The binder, a nanobody, covers a helical face of Tlp, a small, acid-soluble spore protein from Bacillales. A strip of aliphatic side chains runs along this face, bordered by charged residues. All structures and binding outcomes here are computed predictions, not measurements.

Target sequence: MSNQPQHNSGEHQAKIKKMEQMITDTLDNVDKTEDAMKHAESAAQIEALKEENANRLESVEDARREIEEERSFL

Starting binder: EVQLVESGGGLVQPGGSLTLSCAASGFTFSEYIMAWYRQAPGKKRELVAAILTGGITAYMDSVKGRFTISRDNAKNSVYLQMNSLRAEDTAVYYCARHPGRRGSGISWGQGTLVTVSS

The predicted pose of the binder on its target:
């Protein structure tokens, strides 16, 4: 983030809002995916669903860091 | 043994307010994302609000501006302040701990019923 000559607070706030929405959607999908594991037909399918959830939680942590960075420009 | 104990549910009129509380034990509370979910009759459970380890909060669209999630790490508690309640907010509300880096599943409380009715 290199907005040195001007502060684009509206742009930073819009990015934060998008990332907050992504966080809610992603966490909700963790729950839905855990529910889907109850109906999985194979151990391979369960493992794939667990991998998806691990990736989702990593993405939430990434979004958290980006929000903190964006907030530092406000 | 992870425990999440919700309280604060009840009957309230439209436009009213309630504060839900969740007391947590059996884990290092400050290291986990905490959330409130709800399940209305005949519907799938849905995320209402989440609060991340660093205190960042996120909300489903229909509750933004009306609900506030907060946490008190010293008391191992998470809260949901619900204002301007509507009939469609009627549901069982669940406190949840999302898994950490080691990938355990979501831990759930037993739920507290909120009924919004005139």
């Amino acid at each position: 983030m290199s907005n040195q000559p001007q502060h684009n607070s509206g742009e930073h706030q819009a990015k934060i809002k998008k990332m907050e929405q992504m966080i809610t959607d992603t966490l909700d999908n963790v729950d839905k995916t855990e529910d889907a594991m109850k109906h999985a037909e194979s151990a391979a399918q369960i493992e794939a669903l667990k991998e998806e959830n691990a990736n989702r939680l990593e993405s939430v942590e990434d979004a958290r860091r980006e929000i903190e960075e964006e907030r530092s420009f406000l | 043994e992870v425990q999440l104990v919700e309280s604060g549910g009840g009957l309230v009129q439209p436009g009213g307010s309630l504060t839900l509380s969740c007391a947590a034990s059996g884990f290092t509370f400050s290291e986990y994302i905490m959330a409130w979910y709800r399940q209305a009759p005949g519907k799938k459970r849905e995320l209402v609000a989440a609060i991340l380890t660093g205190g960042i909060t996120a909300y489903m669209d229909s509750v933004k501006g009306r609900f506030t999630i907060s946490r008190d790490n010293a008391k191992n508690s998470v809260y949901l302040q619900m204002n301007s309640l509507r009939a469609e907010d009627t549901a069982v509300y669940y406190c949840a701990r999302h898994p950490g880096r080691r990938g355990s599943g979501i831990s759930w409380g037993q739920g507290t019923l909120v009924t919004v009715s005139s």

Numbering is sequential along each chain and follows no antibody scheme. The target's strip consists of I23, L27, V30, L57, V60 and I67. The binder's CDR2 covers the end near target I23, R64 and I67, while CDR3 reaches L27, V30, E34 and L57. Binder framework residues Y37, R45 and W108 gather around target D31, with R45 forming a salt bridge. Each mutant is built on, and compared with, the best design so far, called the template.

## Mutant 1: I56N, P99Y

The I56N/P99Y variant is predicted to lose much of its affinity. In the template, binder I56 lies against target R64 and I67, and binder P99 against target L57. The mutant cannot be placed reliably on the target. A polar amide in CDR2 or a bulky ring in CDR3 could each disturb these contacts, and neither edit is kept.

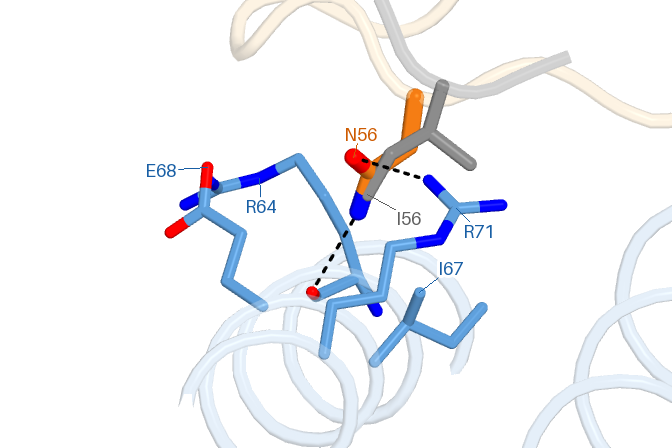
I56N beside target R64, I67, E68 and R71, with the old side chain gray, the new one orange and target residues blue. Dashes in these pictures mark polar contacts in a single prediction; some don't hold up in repeat predictions, and the text doesn't count them.

## Mutant 2: G54D, R101S

In the G54D/R101S variant, predicted recognition of the target improves over the template. Where the CDR2 glycine only grazed target R64, aspartate rests against it and forms a salt bridge, despite the like charge of target E68 nearby. Binder R101 had no stable partner, and serine just brushes target A54. The salt bridge is the likelier source of the gain, though the edits are not separated. Both enter the template.

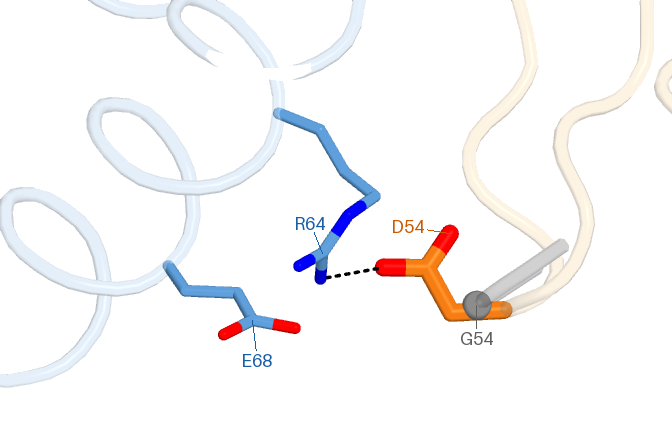
G54D with target R64 and E68.

## Mutant 3: S101A, I106L

Together, S101A and I106L are expected to weaken binding. Alanine gives up the faint contact with target A54. Leucine, like the isoleucine before it, meets target V30, D31 and E34 and keeps a backbone hydrogen bond to E34. These nearly unchanged contacts do not explain the loss, and the template stands.

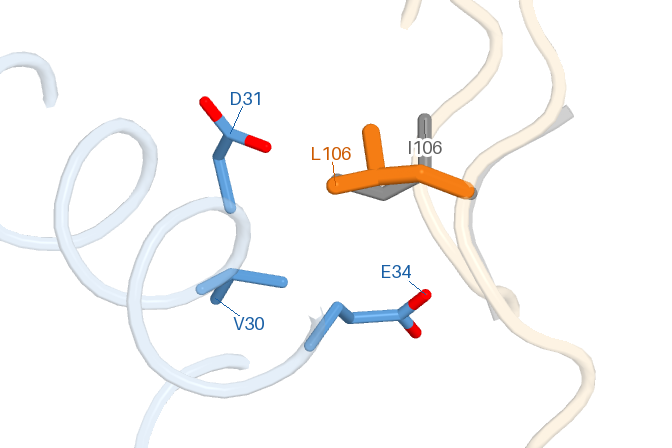
I106L with target V30, D31 and E34.

## Mutant 4: G105R

The G105R variant gains predicted affinity. Glycine at this CDR3 position hardly reaches target E34, whereas arginine lies against it. The charges are complementary, but no salt bridge appears, so the benefit may come simply from a side chain covering more surface. R105 is carried forward.

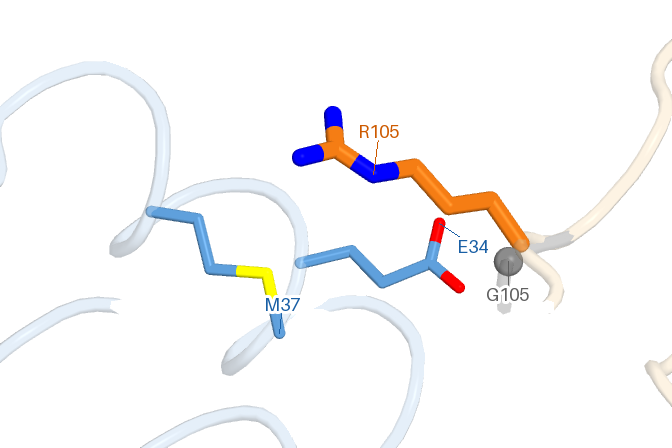
G105R with target E34 and M37.

## Mutant 5: R102W, R105N, I106T

With R102W, R105N and I106T, modelled recognition is far poorer than in the template. Binder R102 formed salt bridges with target E47 and E51 and touched A54, while tryptophan finds no lasting partner. N105 still meets target E34. T106 keeps the backbone hydrogen bond to E34 and adds another hydrogen bond, but loses isoleucine's packing against target V30, D31 and E34. Binder H98 also leaves V30. Lost charge pairing and lost nonpolar contact could both contribute, and all three edits are dropped.

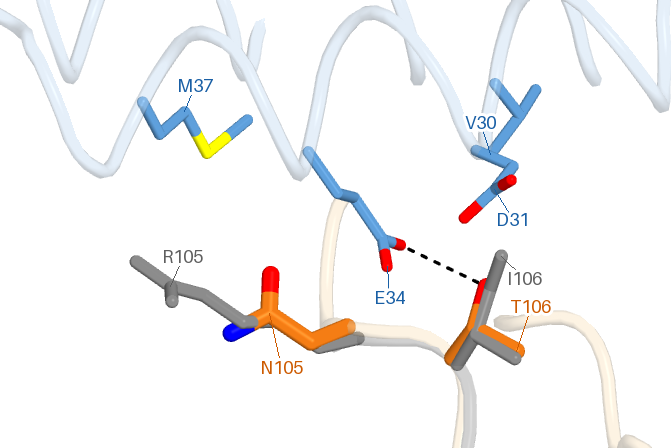
I106T and R105N with target V30, D31, E34 and M37.

## Mutant 6: L52I

L52I is expected to weaken binding sharply. Both isomers contact target I23 and R64 from CDR2, and binder Y59 even gains a backbone hydrogen bond to target T24, so the contacts do not account for the result. One possibility is that branching closer to the backbone fits this site badly. The template keeps leucine.

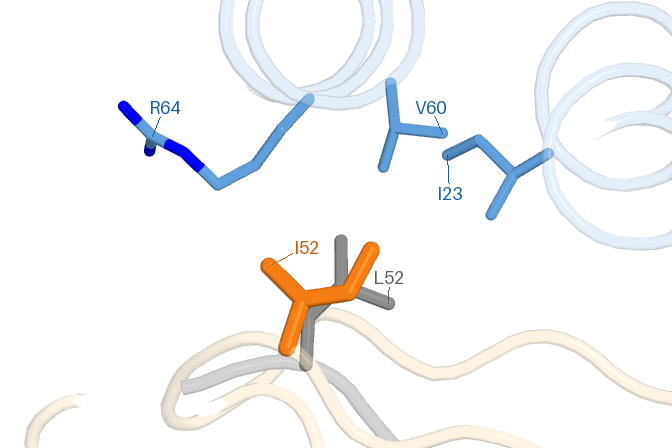
L52I with target I23, V60 and R64.

## Mutant 7: I56L

The I56L variant is predicted to keep about the same affinity. Leucine holds on to target I67 but lets go of R64, and binder D54 no longer sits close to target E68. A lost contact and an eased repulsion may offset each other. The template is unchanged.

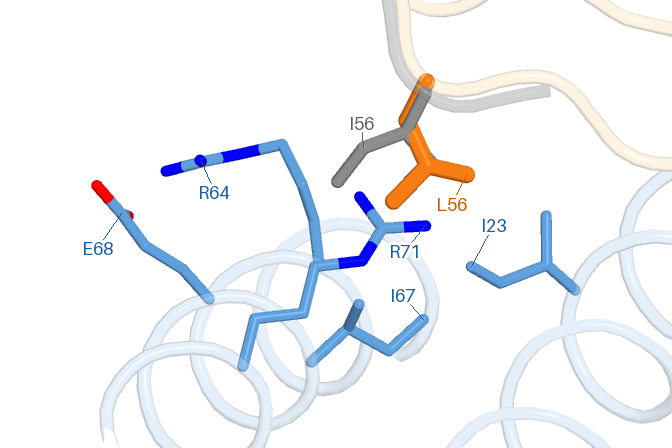
I56L with target I23, R64, I67, E68 and R71.

## Mutant 8: D54N, P99N

In the D54N/P99N variant, computed recognition falls far below the template's. No dependable bound arrangement emerges, so the new contacts are unknown. D54N removes the charge that paired with target R64, and P99N replaces a rigid ring, lightly touching target L57, with a flexible polar residue. Either could be responsible, and neither is retained.

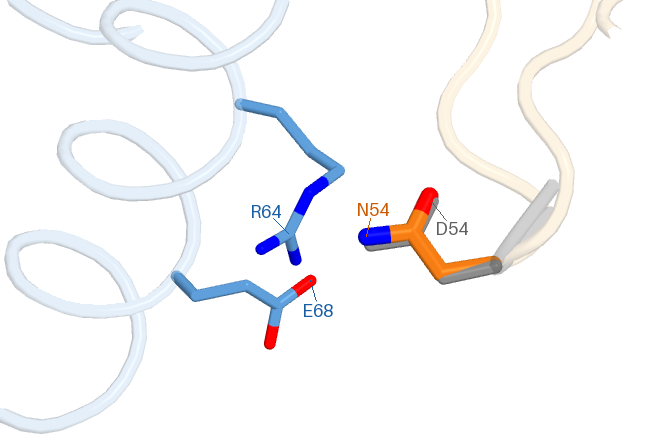
D54N laid onto the template's pose, near target R64 and E68.

## Mutant 9: D54L

D54L is expected to weaken binding greatly. Leucine cannot replace the salt bridge to target R64, and the binder again has no well-defined position. This single edit shows that position 54 matters, plausibly because a carboxylate suits this charged edge much better than a hydrocarbon does. Aspartate stays.

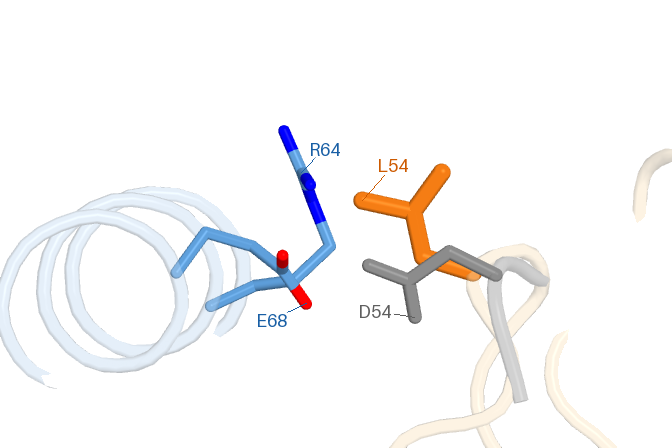
D54L laid onto the template's pose, near target R64 and E68.

## Mutant 10: R105N

The R105N variant roughly keeps its predicted affinity. Asparagine lies against target E34 as arginine does, which suggests that positive charge is unnecessary here. It also points to R102W, I106T or both as the cause of the loss in mutant 5. The template retains R105.

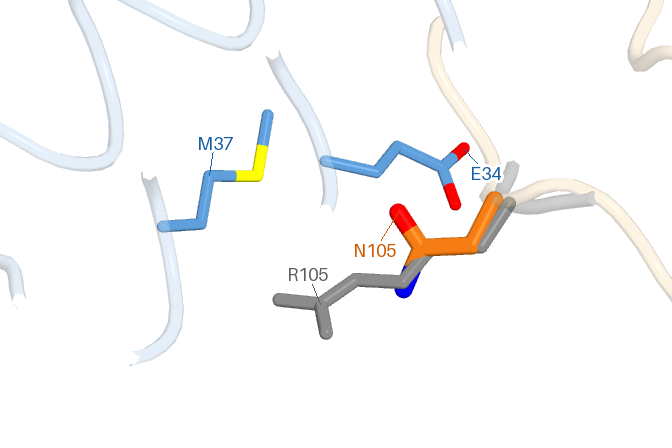
R105N with target E34 and M37.

## Mutant 11: R105L

In the R105L variant, modelled recognition is about equal to the template's. Leucine maintains contact with target E34 and also reaches M37, without a clear benefit, so it is not adopted. Charged, polar and nonpolar residues all serve here, consistent with a site that rewards side-chain contact more than a particular chemistry.

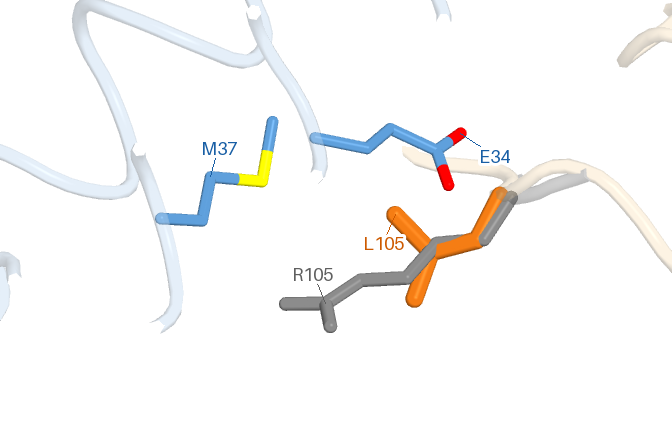
R105L with target E34 and M37.

## Mutant 12: P99S, R105G

P99S with R105G is expected to weaken binding severely. The template's residues touch target L57 lightly and E34 more fully, but the mutant yields no trustworthy complex and is set aside. It differs only by P99S from mutant 2, which does settle on the target with G105. That implicates the loss of proline, which may shape CDR3 in a way its small contact does not reveal.

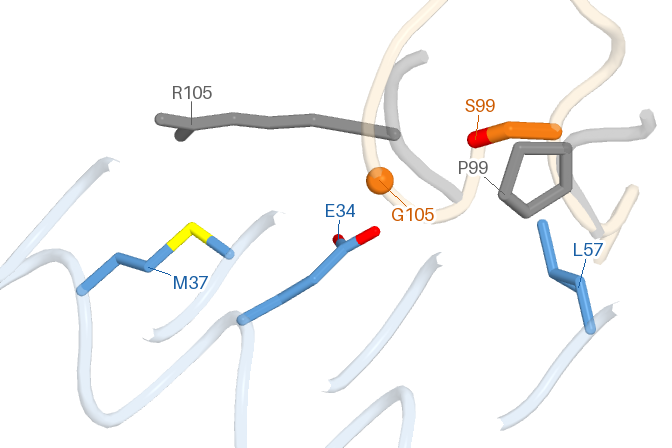
R105G and P99S laid onto the template's pose, near target E34, M37 and L57.

## Mutant 13: R105K, I106K

The R105K/I106K variant suffers a large predicted loss of affinity. Its placement is too uncertain to assign contacts. Since position 105 accepts varied side chains beside target E34, suspicion falls on I106K. Lysine might seem suited to target D31 and E34, but it removes a branched hydrophobic group that also covers V30. Neither edit is kept.

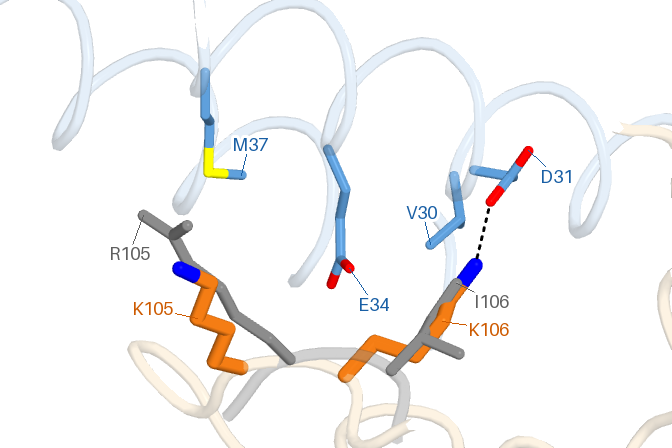
I106K and R105K with target V30, D31, E34 and M37.

## Mutant 14: S101R, R105G, I106L

With S101R, R105G and I106L, predicted recognition is poorer than in the template. Position 101 loses a glancing contact with target L57, glycine only skims target E34, and binder R102 no longer rests on target A54. L106 preserves isoleucine's contacts. Undoing G105R probably contributes, and I106L is shared with mutant 3, though it is not isolated in either. The template stands.

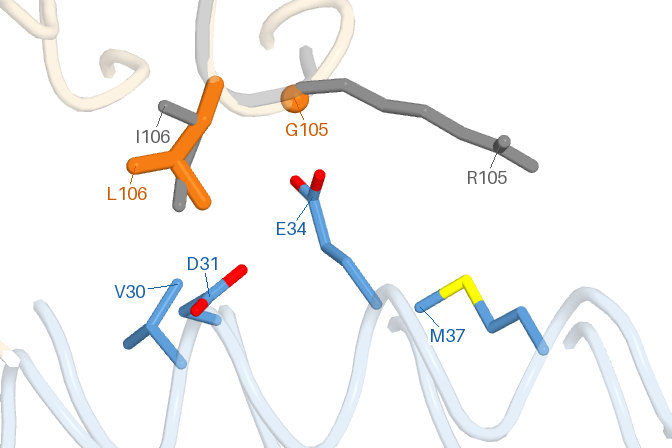
I106L and R105G with target V30, D31, E34 and M37.

## Mutant 15: E31D, I56L, H98I

The combination of E31D, I56L and H98I is expected to improve binding. Binder position 31, in CDR1, has no persistent target contact before or after. L56 keeps target I67 and releases R64, as it did when neutral on its own. In CDR3, H98 touched target L27 and V30, while isoleucine touches only L27. A better hydrophobic match to L27 is a plausible explanation, but the gain cannot be assigned to one edit. All three enter the template.

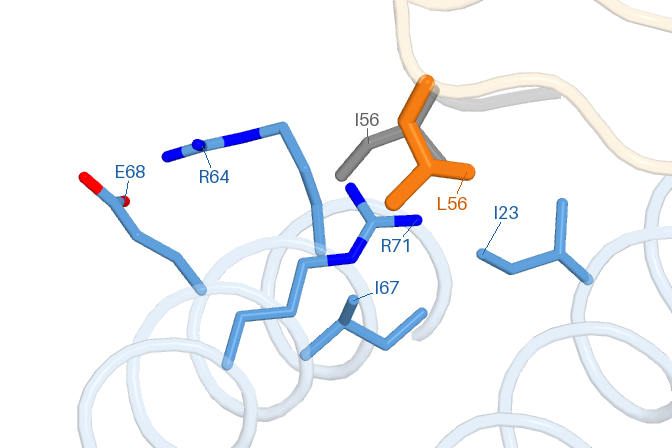
I56L with target I23, R64, I67, E68 and R71.

## Mutant 16: I33F, L56K, R105F

The I33F/L56K/R105F variant is predicted to lose a great deal of affinity. The binder adopts a different pose. In CDR1, I33 lightly touched target L27 and V60, whereas F33 meets E34 and M37. Position 56 leaves target I67 for K38 and a hydrogen bond to the A40 backbone, and position 105 moves from target E34 to E58 and E61. Added bulk over the strip, or a lysine near target R64, may disfavor the original arrangement. These edits are discarded.

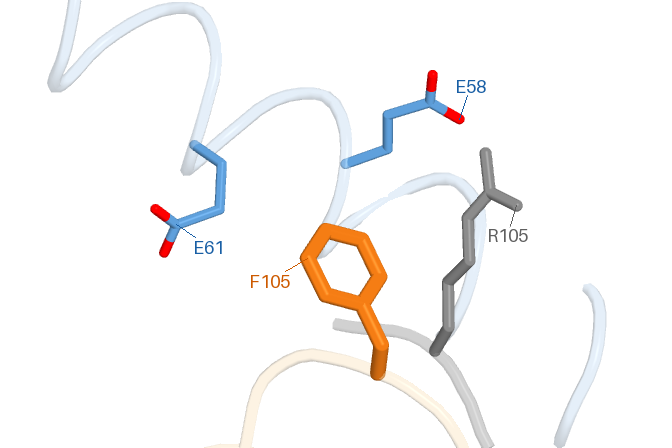
R105F near target E58 and E61, with the old binder laid onto the new pose.

## The resulting design

The best design is mutant 15, which carries E31D, G54D, I56L, H98I, R101S and G105R. It has a confidently modelled interface and is predicted to bind far better than the starting binder.

Final binder: EVQLVESGGGLVQPGGSLTLSCAASGFTFSDYIMAWYRQAPGKKRELVAAILTDGLTAYMDSVKGRFTISRDNAKNSVYLQMNSLRAEDTAVYYCARIPGSRGSRISWGQGTLVTVSS

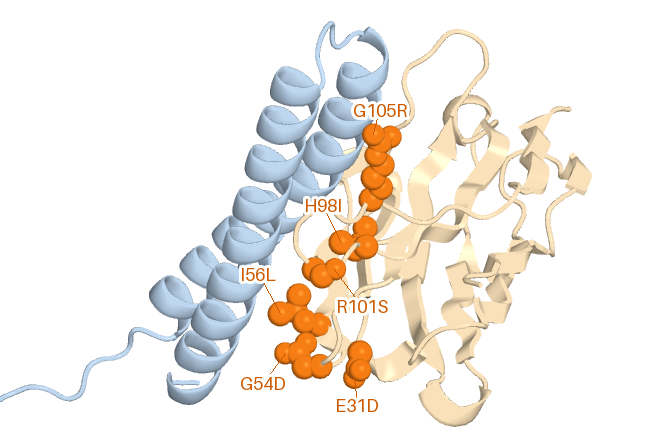
The final complex, with the target pale blue, the binder pale orange and side chains that differ from the start as orange spheres.

## What this target wants

The predictions favor aliphatic side chains over the target's hydrophobic strip: binder L52 on I23, leucine or isoleucine at 56 on I67, P99 by L57, and I106 on V30. Binder I98 on L27 fits this pattern, although its own contribution is unresolved.

At the borders, they favor binder D54 paired with target R64, and probably binder R102 paired with target E51. Position 105 does better with a side chain against target E34 than with glycine, and arginine, asparagine and leucine serve about equally. Binder Y37, R45, L47, A58 and W108 hold the target helix from E20 to D31 in both the starting and final designs, but their tolerance of change is untested.

The clearest edits to avoid are L52I, D54L and replacement of P99. Polar or charged residues at 56 and 106, and even leucine at 106, also accompany weaker predicted binding, though only in combination with other edits.